A protein surface that mixes hydrophobic and charged side chains poses a double problem: a binder must cover the nonpolar groups without leaving the charges cut off from water or a partner. The site considered here, on the ICEBs1 excisionase from Eubacteriales, presented such a mixture, with leucine, isoleucine and methionine lying among arginine, lysine and glutamate on helices and adjoining loops.

Target sequence: MTGFIRAKEVCELLQCSSAMAYRIIARLNKELESKGYITISGRISKDYLCERMGIKNEQQRGTDSDDQTRHEAD

Starting nanobody (VHH) sequence: QVQLVESGGGLVQAGDSLRLSCAASGLTHDGYAMGWFRQAPGREREFVASIFLGSGVTYGTDSVKGRFAISRDNAKNTMYLQMNSLKPEDTAVYYCAATDFLGPDGVKDYWGQGTQVTVSS

The predicted pose of the binder on its target:
């Protein structure tokens, strides 16, 4: 599942406190806004969080990532 | 200011083990992710493993799954990469990195100078 996650999911991923999760989301959104992206307060792209953790390969996204990433893109 | 110094690299035979160390200084909180990246000649730098300092949770790339393990000591100033069952394709310069998720100017990255690991067949 791709998309935006909230502090609860960040807590599960990083095994951190709720307070830490909110702080991390805020910092990542500040970084994205400085790059010109539109963000949603209290949410962060799961893919972006994983990228900043250094997790960039497709093993975390499941076997259908190629199909879902491309969809039936022509 | 965060500074990272790698050590433990060297020349080994296929099947051998090595433990890399990363001594960190300047850490001011536990909101860092620390990790290892590697770069072989002519290739792009690739992620190997990381640990979130606040919890100790770890992540690793599939190509090293079951062979490499990232850990840290209880003093929280040194991170390790235990590399077992080394293969010639593991030959690379290994870099320690840290990401400060709570920095005052936003998220910030830090890199060590790298340590060479060479695995002969």
């Amino acid at each position: 599942m791709t998309g935006f996650i909230r502090a609860k999911e960040v807590c599960e991923l990083l095994q951190c406190s709720s307070a830490m999760a909110y702080r991390i989301i805020a910092r990542l959104n500040k970084e994205l806004e400085s790059k010109g992206y539109i963000t949603i307060s209290g949410r962060i792209s799961k893919d972006y969080l994983c990228e900043r953790m250094g997790i960039k390969n497709e093993q975390q996204r499941g076997t259908d990532s190629d199909d879902q990433t491309r969809h039936e893109a022509d | 200011q965060v500074q990272l110094v790698e050590s433990g690299g060297g020349l080994v035979q296929a099947g051998d083990s090595l433990r890399l160390s990363c001594a960190a200084s300047g850490l001011t909180h536990d909101g860092y992710a620390m990790g290892w990246f590697r770069q072989a000649p002519g290739r792009e730098r690739e992620f190997v493993a990381s640990i979130f300092l606040g919890s100790g949770v770890t992540y690793g790339t599939d190509s090293v799954k079951g062979r490499f393990a990232i850990s840290r000591d209880n003093a929280k100033n040194t991170m390790y990469l235990q590399m077992n069952s080394l293969k010639p394709e593991d030959t690379a310069v290994y870099y320690c990195a840290a990401t400060d998720f709570l920095g005052p100017d936003g998220v910030k990255d830090y890199w060590g100078q790298g340590t060479q690991v060479t695995v002969s067949s």

All structures and binding effects described here were computed, and none was measured. Residues are numbered sequentially along each chain rather than by an antibody scheme, and CDR1 to CDR3 are the nanobody's binding loops. Mutations were always made in the best nanobody so far, called the working design.

## Design 1: F101Y/L102N

In CDR3, Phe101 lay against the target's Ile24, Leu28, Arg52 and Met53, and Leu102 against its Met20 and Arg23. Following F101Y/L102N, the nanobody was predicted to bind far less tightly. No reliable complex emerged, although added polarity beside hydrophobic target residues was a plausible cause. The starting sequence remained the working design.

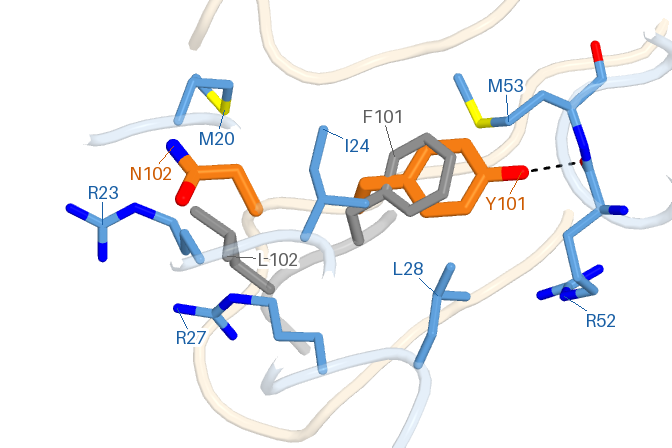
F101Y/L102N, with old side chains in gray, new ones in orange and target residues, including Met20, Ile24 and Met53, in blue. These views use one predicted model apiece and draw its polar contacts as dashes; some don't hold up in repeat predictions, and the text doesn't count them.

## Design 2: V57I

V57I enlarged a CDR2 valine that touched the target's Leu14 and Gln15. The computed effect was negligible, and the mutation was not kept. Isoleucine met the same residues, so its extra carbon apparently found little more to bury.

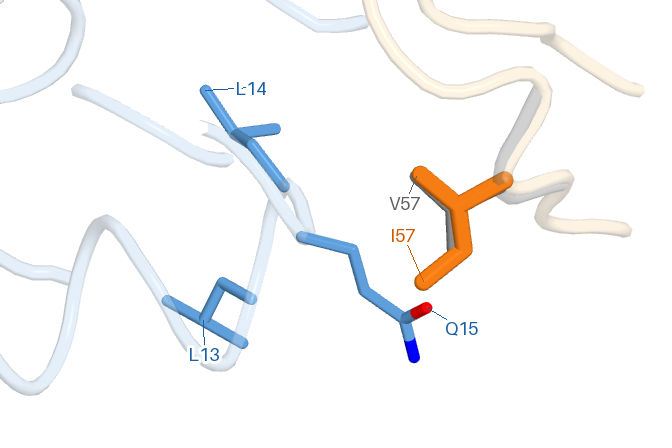
V57I beside target residues Leu13, Leu14 and Gln15.

## Design 3: D30V

D30V removed the charge from a CDR1 aspartate that only grazed the target's Met20. The predicted result was essentially no change in binding, and Asp30 stayed. Valine made equally marginal contact, suggesting a position too peripheral for this exchange to matter.

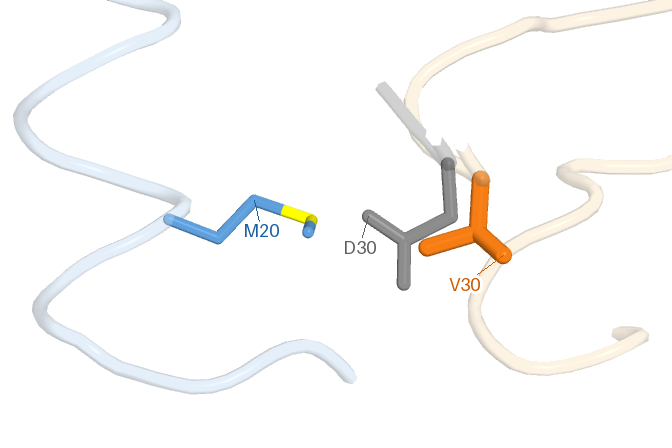
D30V near the target's Met20.

## Design 4: F52Y/Y59F

F52Y/Y59F added a hydroxyl to one CDR2 ring and took one from another. Phe52 contacted the target's Leu14, Ile24 and Met53, while Tyr59 rested on its Leu13, Met53 and Ile55 and hydrogen-bonded to the Leu13 backbone.

Modelled binding was roughly preserved, and neither mutation was adopted. Tyr52 kept the same partners, whereas Phe59 lost the hydrogen bond but also reached Leu14, perhaps in compensation.

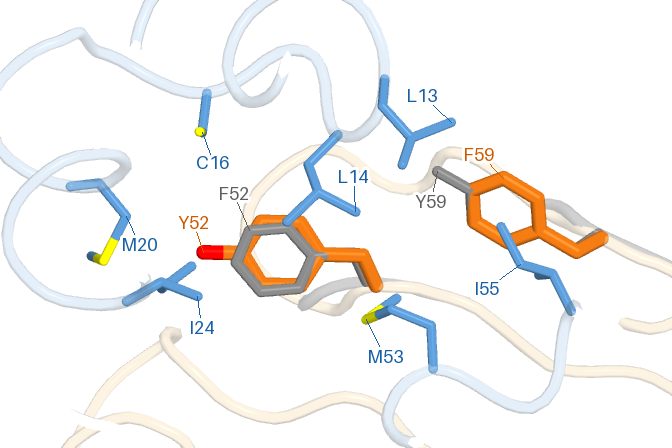
F52Y/Y59F among target residues including Leu13, Leu14, Ile24 and Met53.

## Design 5: F101L/G103A

F101L/G103A replaced the ring covering the target's Ile24, Leu28, Arg52 and Met53, along with a glycine whose backbone hydrogen-bonded to its Arg27. The pair seemed inconsequential for predicted binding and was set aside.

Ala103 kept the bond. Leu101 fell short of Leu28 and the binder's Phe52 left Met53, but its Thr99 now met Arg52 and its Leu102 met Ile24. These gains and losses may have cancelled.

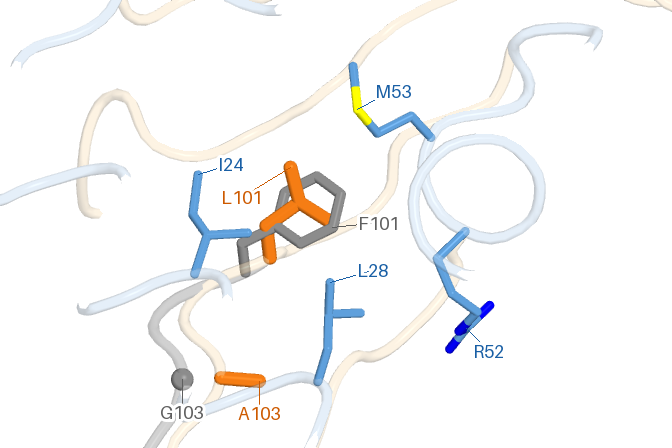
F101L/G103A with target residues Ile24, Leu28, Arg52 and Met53.

## Design 6: G103A/V107P

G103A/V107P altered the same glycine and CDR3's Val107, which leaned on the target's Arg27, Leu28 and Glu31. Once both mutations were made, the nanobody was expected to grip more tightly, and this became the working design.

Ala103 retained the bond to Arg27, while Pro107 kept valine's partners and added a backbone hydrogen bond to the target's Arg52. Both substitutions restricted backbone freedom, which may have lowered the cost of ordering the loop on binding.

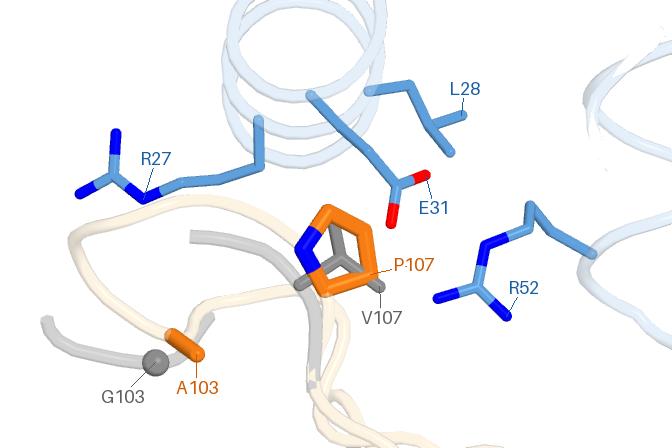
G103A/V107P near target Arg27, Leu28, Glu31 and Arg52, with the old binder superimposed on the new pose.

## Design 7: A103S/P107V

A103S/P107V changed the residues whose backbones bonded to the target's Arg27 and Arg52, respectively. The computed binding was weaker, so Ala103 and Pro107 stayed.

Ser103 held its bond, but Val107 lost both the Arg52 bond and contact with the target's Glu31. The binder also lost a backbone hydrogen bond from Leu102 to Arg27 and a salt bridge from Asp105 to target Lys30, suggesting a disturbance along the loop.

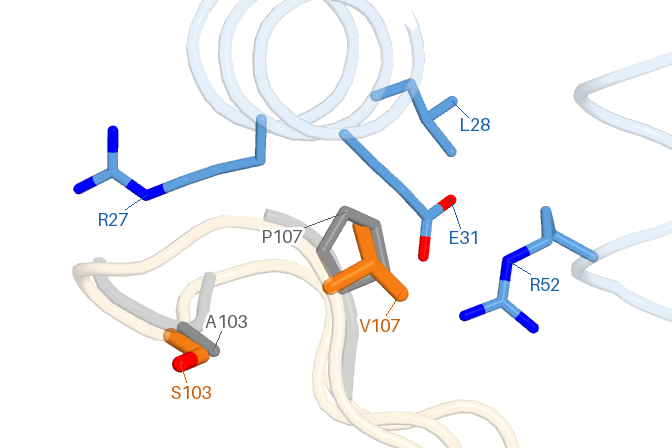
A103S/P107V near target Arg27, Leu28, Glu31 and Arg52, with the old binder overlaid on the new pose.

## Design 8: T99K

T99K lengthened a CDR3 residue that scarcely reached the target's Arg52. The prediction was strongly detrimental, and the variant was dropped. Lys99 pressed against Arg52, bringing positive charges together, and the binder's Tyr59 lost contact with target Met53. Repulsion may have contributed in this setting, although the cost of neighboring charges depends on their surroundings.

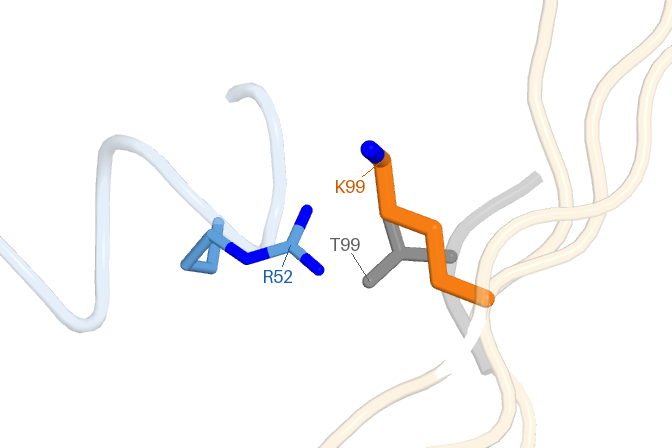
T99K beside the target's Arg52.

## Design 9: T99K/F101L

T99K/F101L combined that mutation near Arg52 with replacement of Phe101, still seated on the target's Ile24, Leu28, Arg52 and Met53. The result was a predicted improvement in binding, and both mutations entered the working design.

Lys99 remained near Arg52 but now lay against target Met53 and Gly54, while Leu101 touched Ile24 and Met53. The binder's Phe37 gained contact with Gly54 and its Pro107 with Arg52. Against this, its Ser50 and Phe52 lost their interactions with Met53, and its Asp62 approached the like-charged target Glu58.

Only F101L separated this design from the previous one, so the smaller leucine perhaps gave lysine room to settle. Whether lysine itself helped remained open, because F101L was not tried alone.

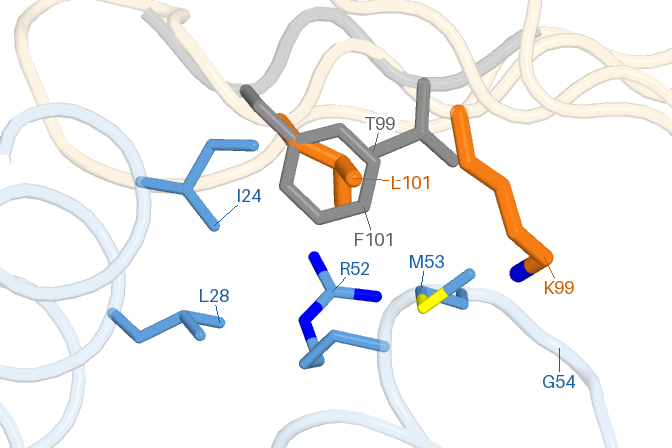
T99K/F101L with target residues Ile24, Leu28, Arg52, Met53 and Gly54.

## Design 10: Y59L/L102T

Y59L/L102T removed the tyrosine spanning the target's Leu13, Met53 and Ile55, and shortened the leucine covering its Met20, Arg23 and Ile24. Predicted binding was impaired, and the working design stood.

Leu59 touched Leu14, Met53 and Ile55 but neither contacted nor hydrogen-bonded to Leu13. Thr102 kept only Arg23 and the backbone bond to Arg27. Lost contact at either position could have been responsible.

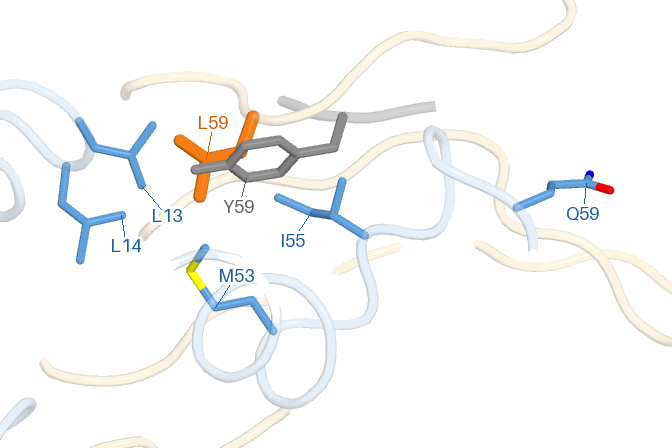
Y59L near target residues including Leu13, Leu14, Met53 and Ile55.

## Design 11: P107V

P107V alone reverted the proline that contacted the target's Arg27, Leu28, Glu31 and Arg52 and bonded through its backbone to Arg52. In the prediction it appeared highly unfavorable to binding, so proline was retained. The variant could not be placed with confidence, but this single change isolated the value of Pro107, probably as a constraint on loop shape.

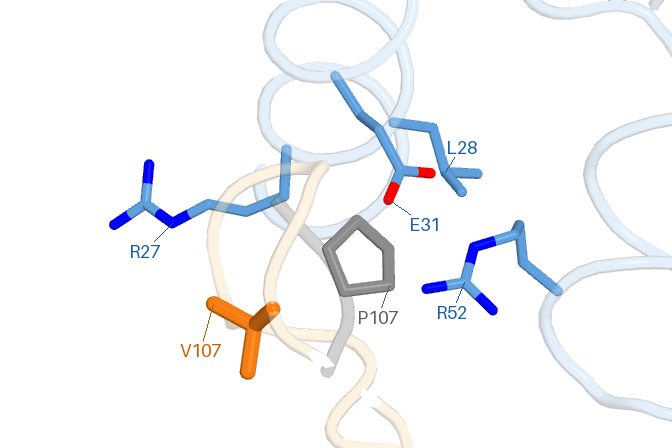
P107V superimposed on the earlier pose, with target Arg27, Leu28, Glu31 and Arg52.

## Design 12: L101Y/L102R

L101Y/L102R replaced the leucines that together covered the target's Met20, Arg23, Ile24 and Met53. With these mutations the modelled grip was far looser, and neither was kept. No dependable structure resulted. Tyrosine may have been too bulky or polar, or arginine may have been repelled by the target's Arg23 and Arg27.

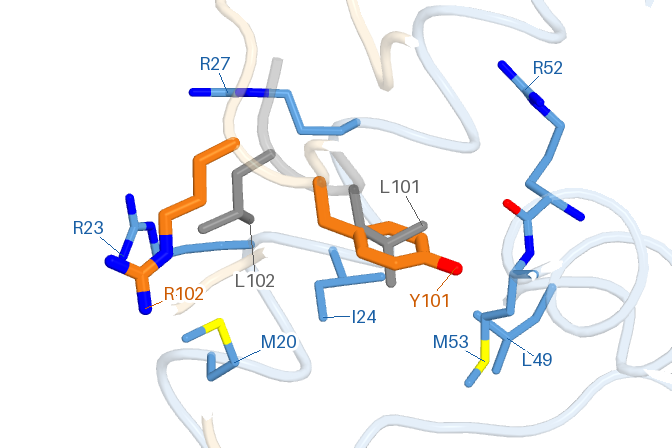
L101Y/L102R overlaid on the earlier pose, near target Arg23, Ile24, Arg27 and Met53.

## Design 13: A33V

A33V enlarged a CDR1 alanine that touched the target's Met53. Following this mutation, the nanobody was predicted to bind more tightly, and it became the working design. Val33 gained no new partner, so the likely benefit was a closer fit of its branched, nonpolar side chain against the same methionine.

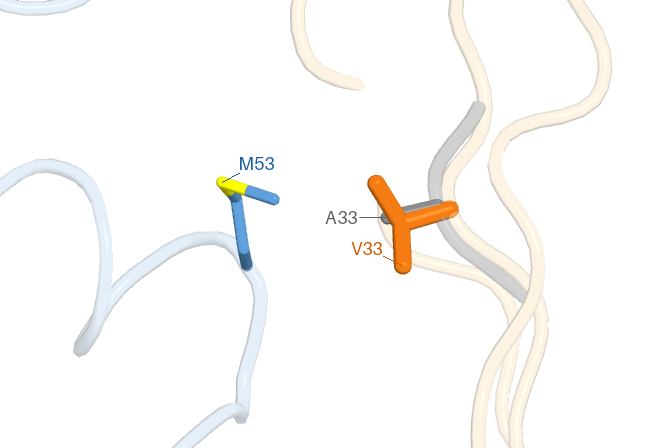
A33V beside the target's Met53.

## Design 14: Y59N

Y59N put a small amide in place of the tyrosine that covered the target's Leu13, Met53 and Ile55 and bonded to the Leu13 backbone. The computed effect was severely detrimental, and Tyr59 stayed.

Asn59 reached only Ile55, and the binder's Pro107 lost its packing against target Arg52. Since phenylalanine had been tolerated here alongside F52Y, the ring's hydrophobic coverage probably mattered more than its hydroxyl.

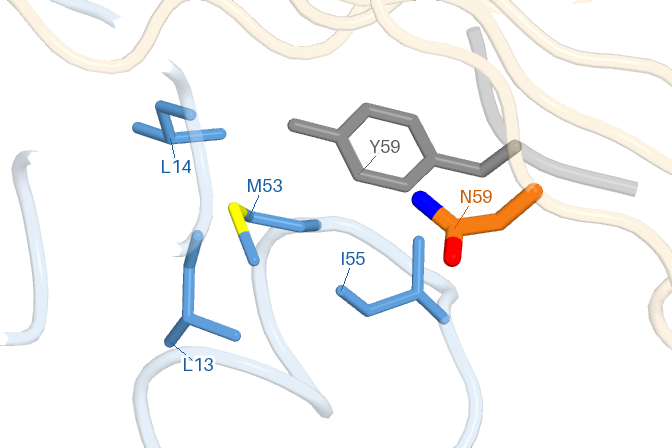
Y59N with target residues Leu13, Leu14, Met53 and Ile55.

## Design 15: V33M/P107F

V33M/P107F enlarged both the valine on the target's Met53 and the proline on its Leu28, Glu31 and Arg52. The result was a large predicted loss of binding, and the pair was discarded.

Met33 still touched Met53, and Phe107 reached target Ile24 and Met53, but the nanobody shifted. Its Phe37 and Lys99 left target Gly54, and its Tyr59 left Met53. The extra bulk apparently made new contacts at the expense of the overall fit.

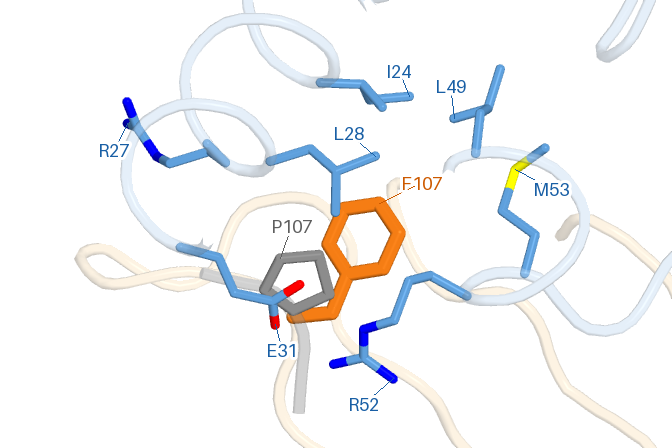
P107F among target residues including Ile24, Leu28, Glu31, Arg52 and Met53.

## Design 16: V57Q/K108Y

V57Q/K108Y changed the valine against the target's Leu14 and Gln15 and a CDR3 lysine that merely brushed its Arg52. Computed binding was greatly impaired, leaving the working design unchanged. Without a trustworthy complex, contacts could not explain the loss or assign it to either mutation.

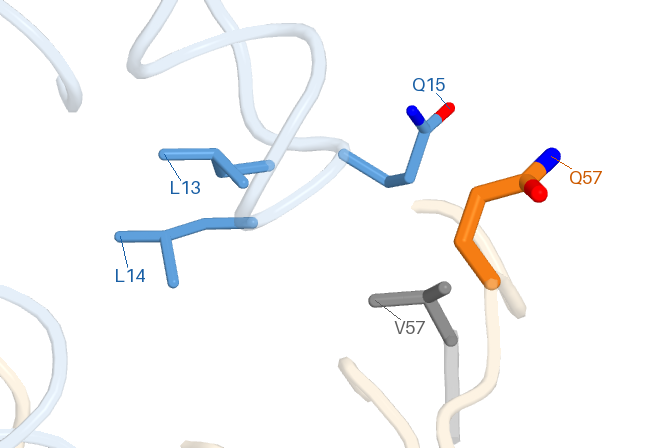
V57Q beside target residues Leu13, Leu14 and Gln15.

## Design 17: L102R/P104R

L102R/P104R replaced the leucine on the target's Met20, Arg23 and Ile24 and a CDR3 proline whose backbone bonded to its Lys30. The pair seemed very unfavorable to predicted binding and was not adopted. The binding geometry was uncertain, but added positive charge near a basic helix, lost packing and a looser loop were all possible causes.

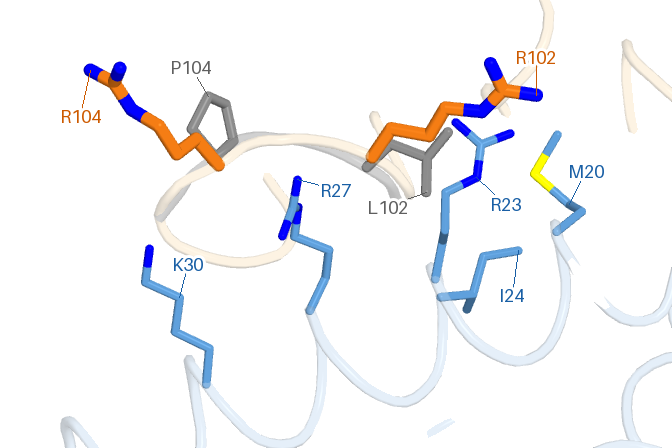
L102R/P104R superimposed on the earlier pose, near target Arg23, Arg27 and Lys30.

## Design 18: L102E/D105N

L102E/D105N made the same leucine acidic and neutralized the CDR3 aspartate that formed a salt bridge with the target's Lys30. Once these mutations were made, the expected grip was far looser, and neither was retained.

No convincing arrangement was found. Glutamate might have complemented the nearby arginines, but any such benefit was presumably outweighed by giving up leucine's packing, the salt bridge or both.

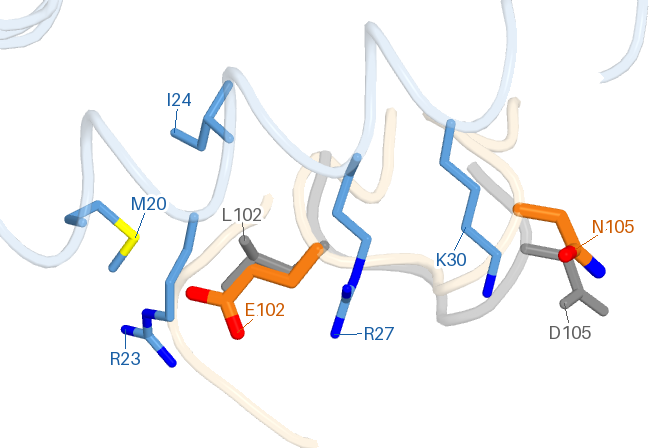
L102E/D105N overlaid on the earlier pose, near target Met20, Arg23, Ile24, Arg27 and Lys30.

## The final design and the target's preferences

Design 13 was the best overall. It carried A33V/T99K/F101L/G103A/V107P, had a confidently modelled interface and was predicted to bind far better than the starting nanobody.

Final sequence: QVQLVESGGGLVQAGDSLRLSCAASGLTHDGYVMGWFRQAPGREREFVASIFLGSGVTYGTDSVKGRFAISRDNAKNTMYLQMNSLKPEDTAVYYCAAKDLLAPDGPKDYWGQGTQVTVSS

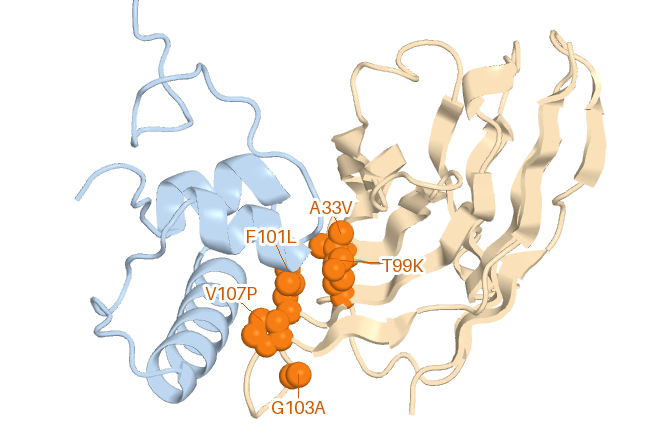
The final complex, with the target in pale blue, the binder in pale orange and side chains that differ from the start as orange spheres.

The predictions favored closely fitted hydrophobic cover for the target's Met53, supplied by the binder's Val33, Leu101 and an aromatic ring at position 59. Its Phe52 and Val57 extended that cover over target Leu14, and its Leu102 over target Met20 and Ile24. Lys99 was favored only in company with Leu101.

Along the target's charged helices, the predictions favored a restrained CDR3, especially proline at position 107. This loop offered backbone hydrogen bonds to the target's Arg27, Lys30 and Arg52, while its Asp105 and Asp109 formed salt bridges to Lys30 and Arg52, respectively.

The changes to avoid, by the same predictions, were a small polar residue at binder position 59, loss of Pro107, Lys99 beside Phe101, and bulky residues at 33 and 107 together. Every design with a polar or charged residue at 102 also fared worse, and although each carried a second mutation, leucine remained the best-supported choice there.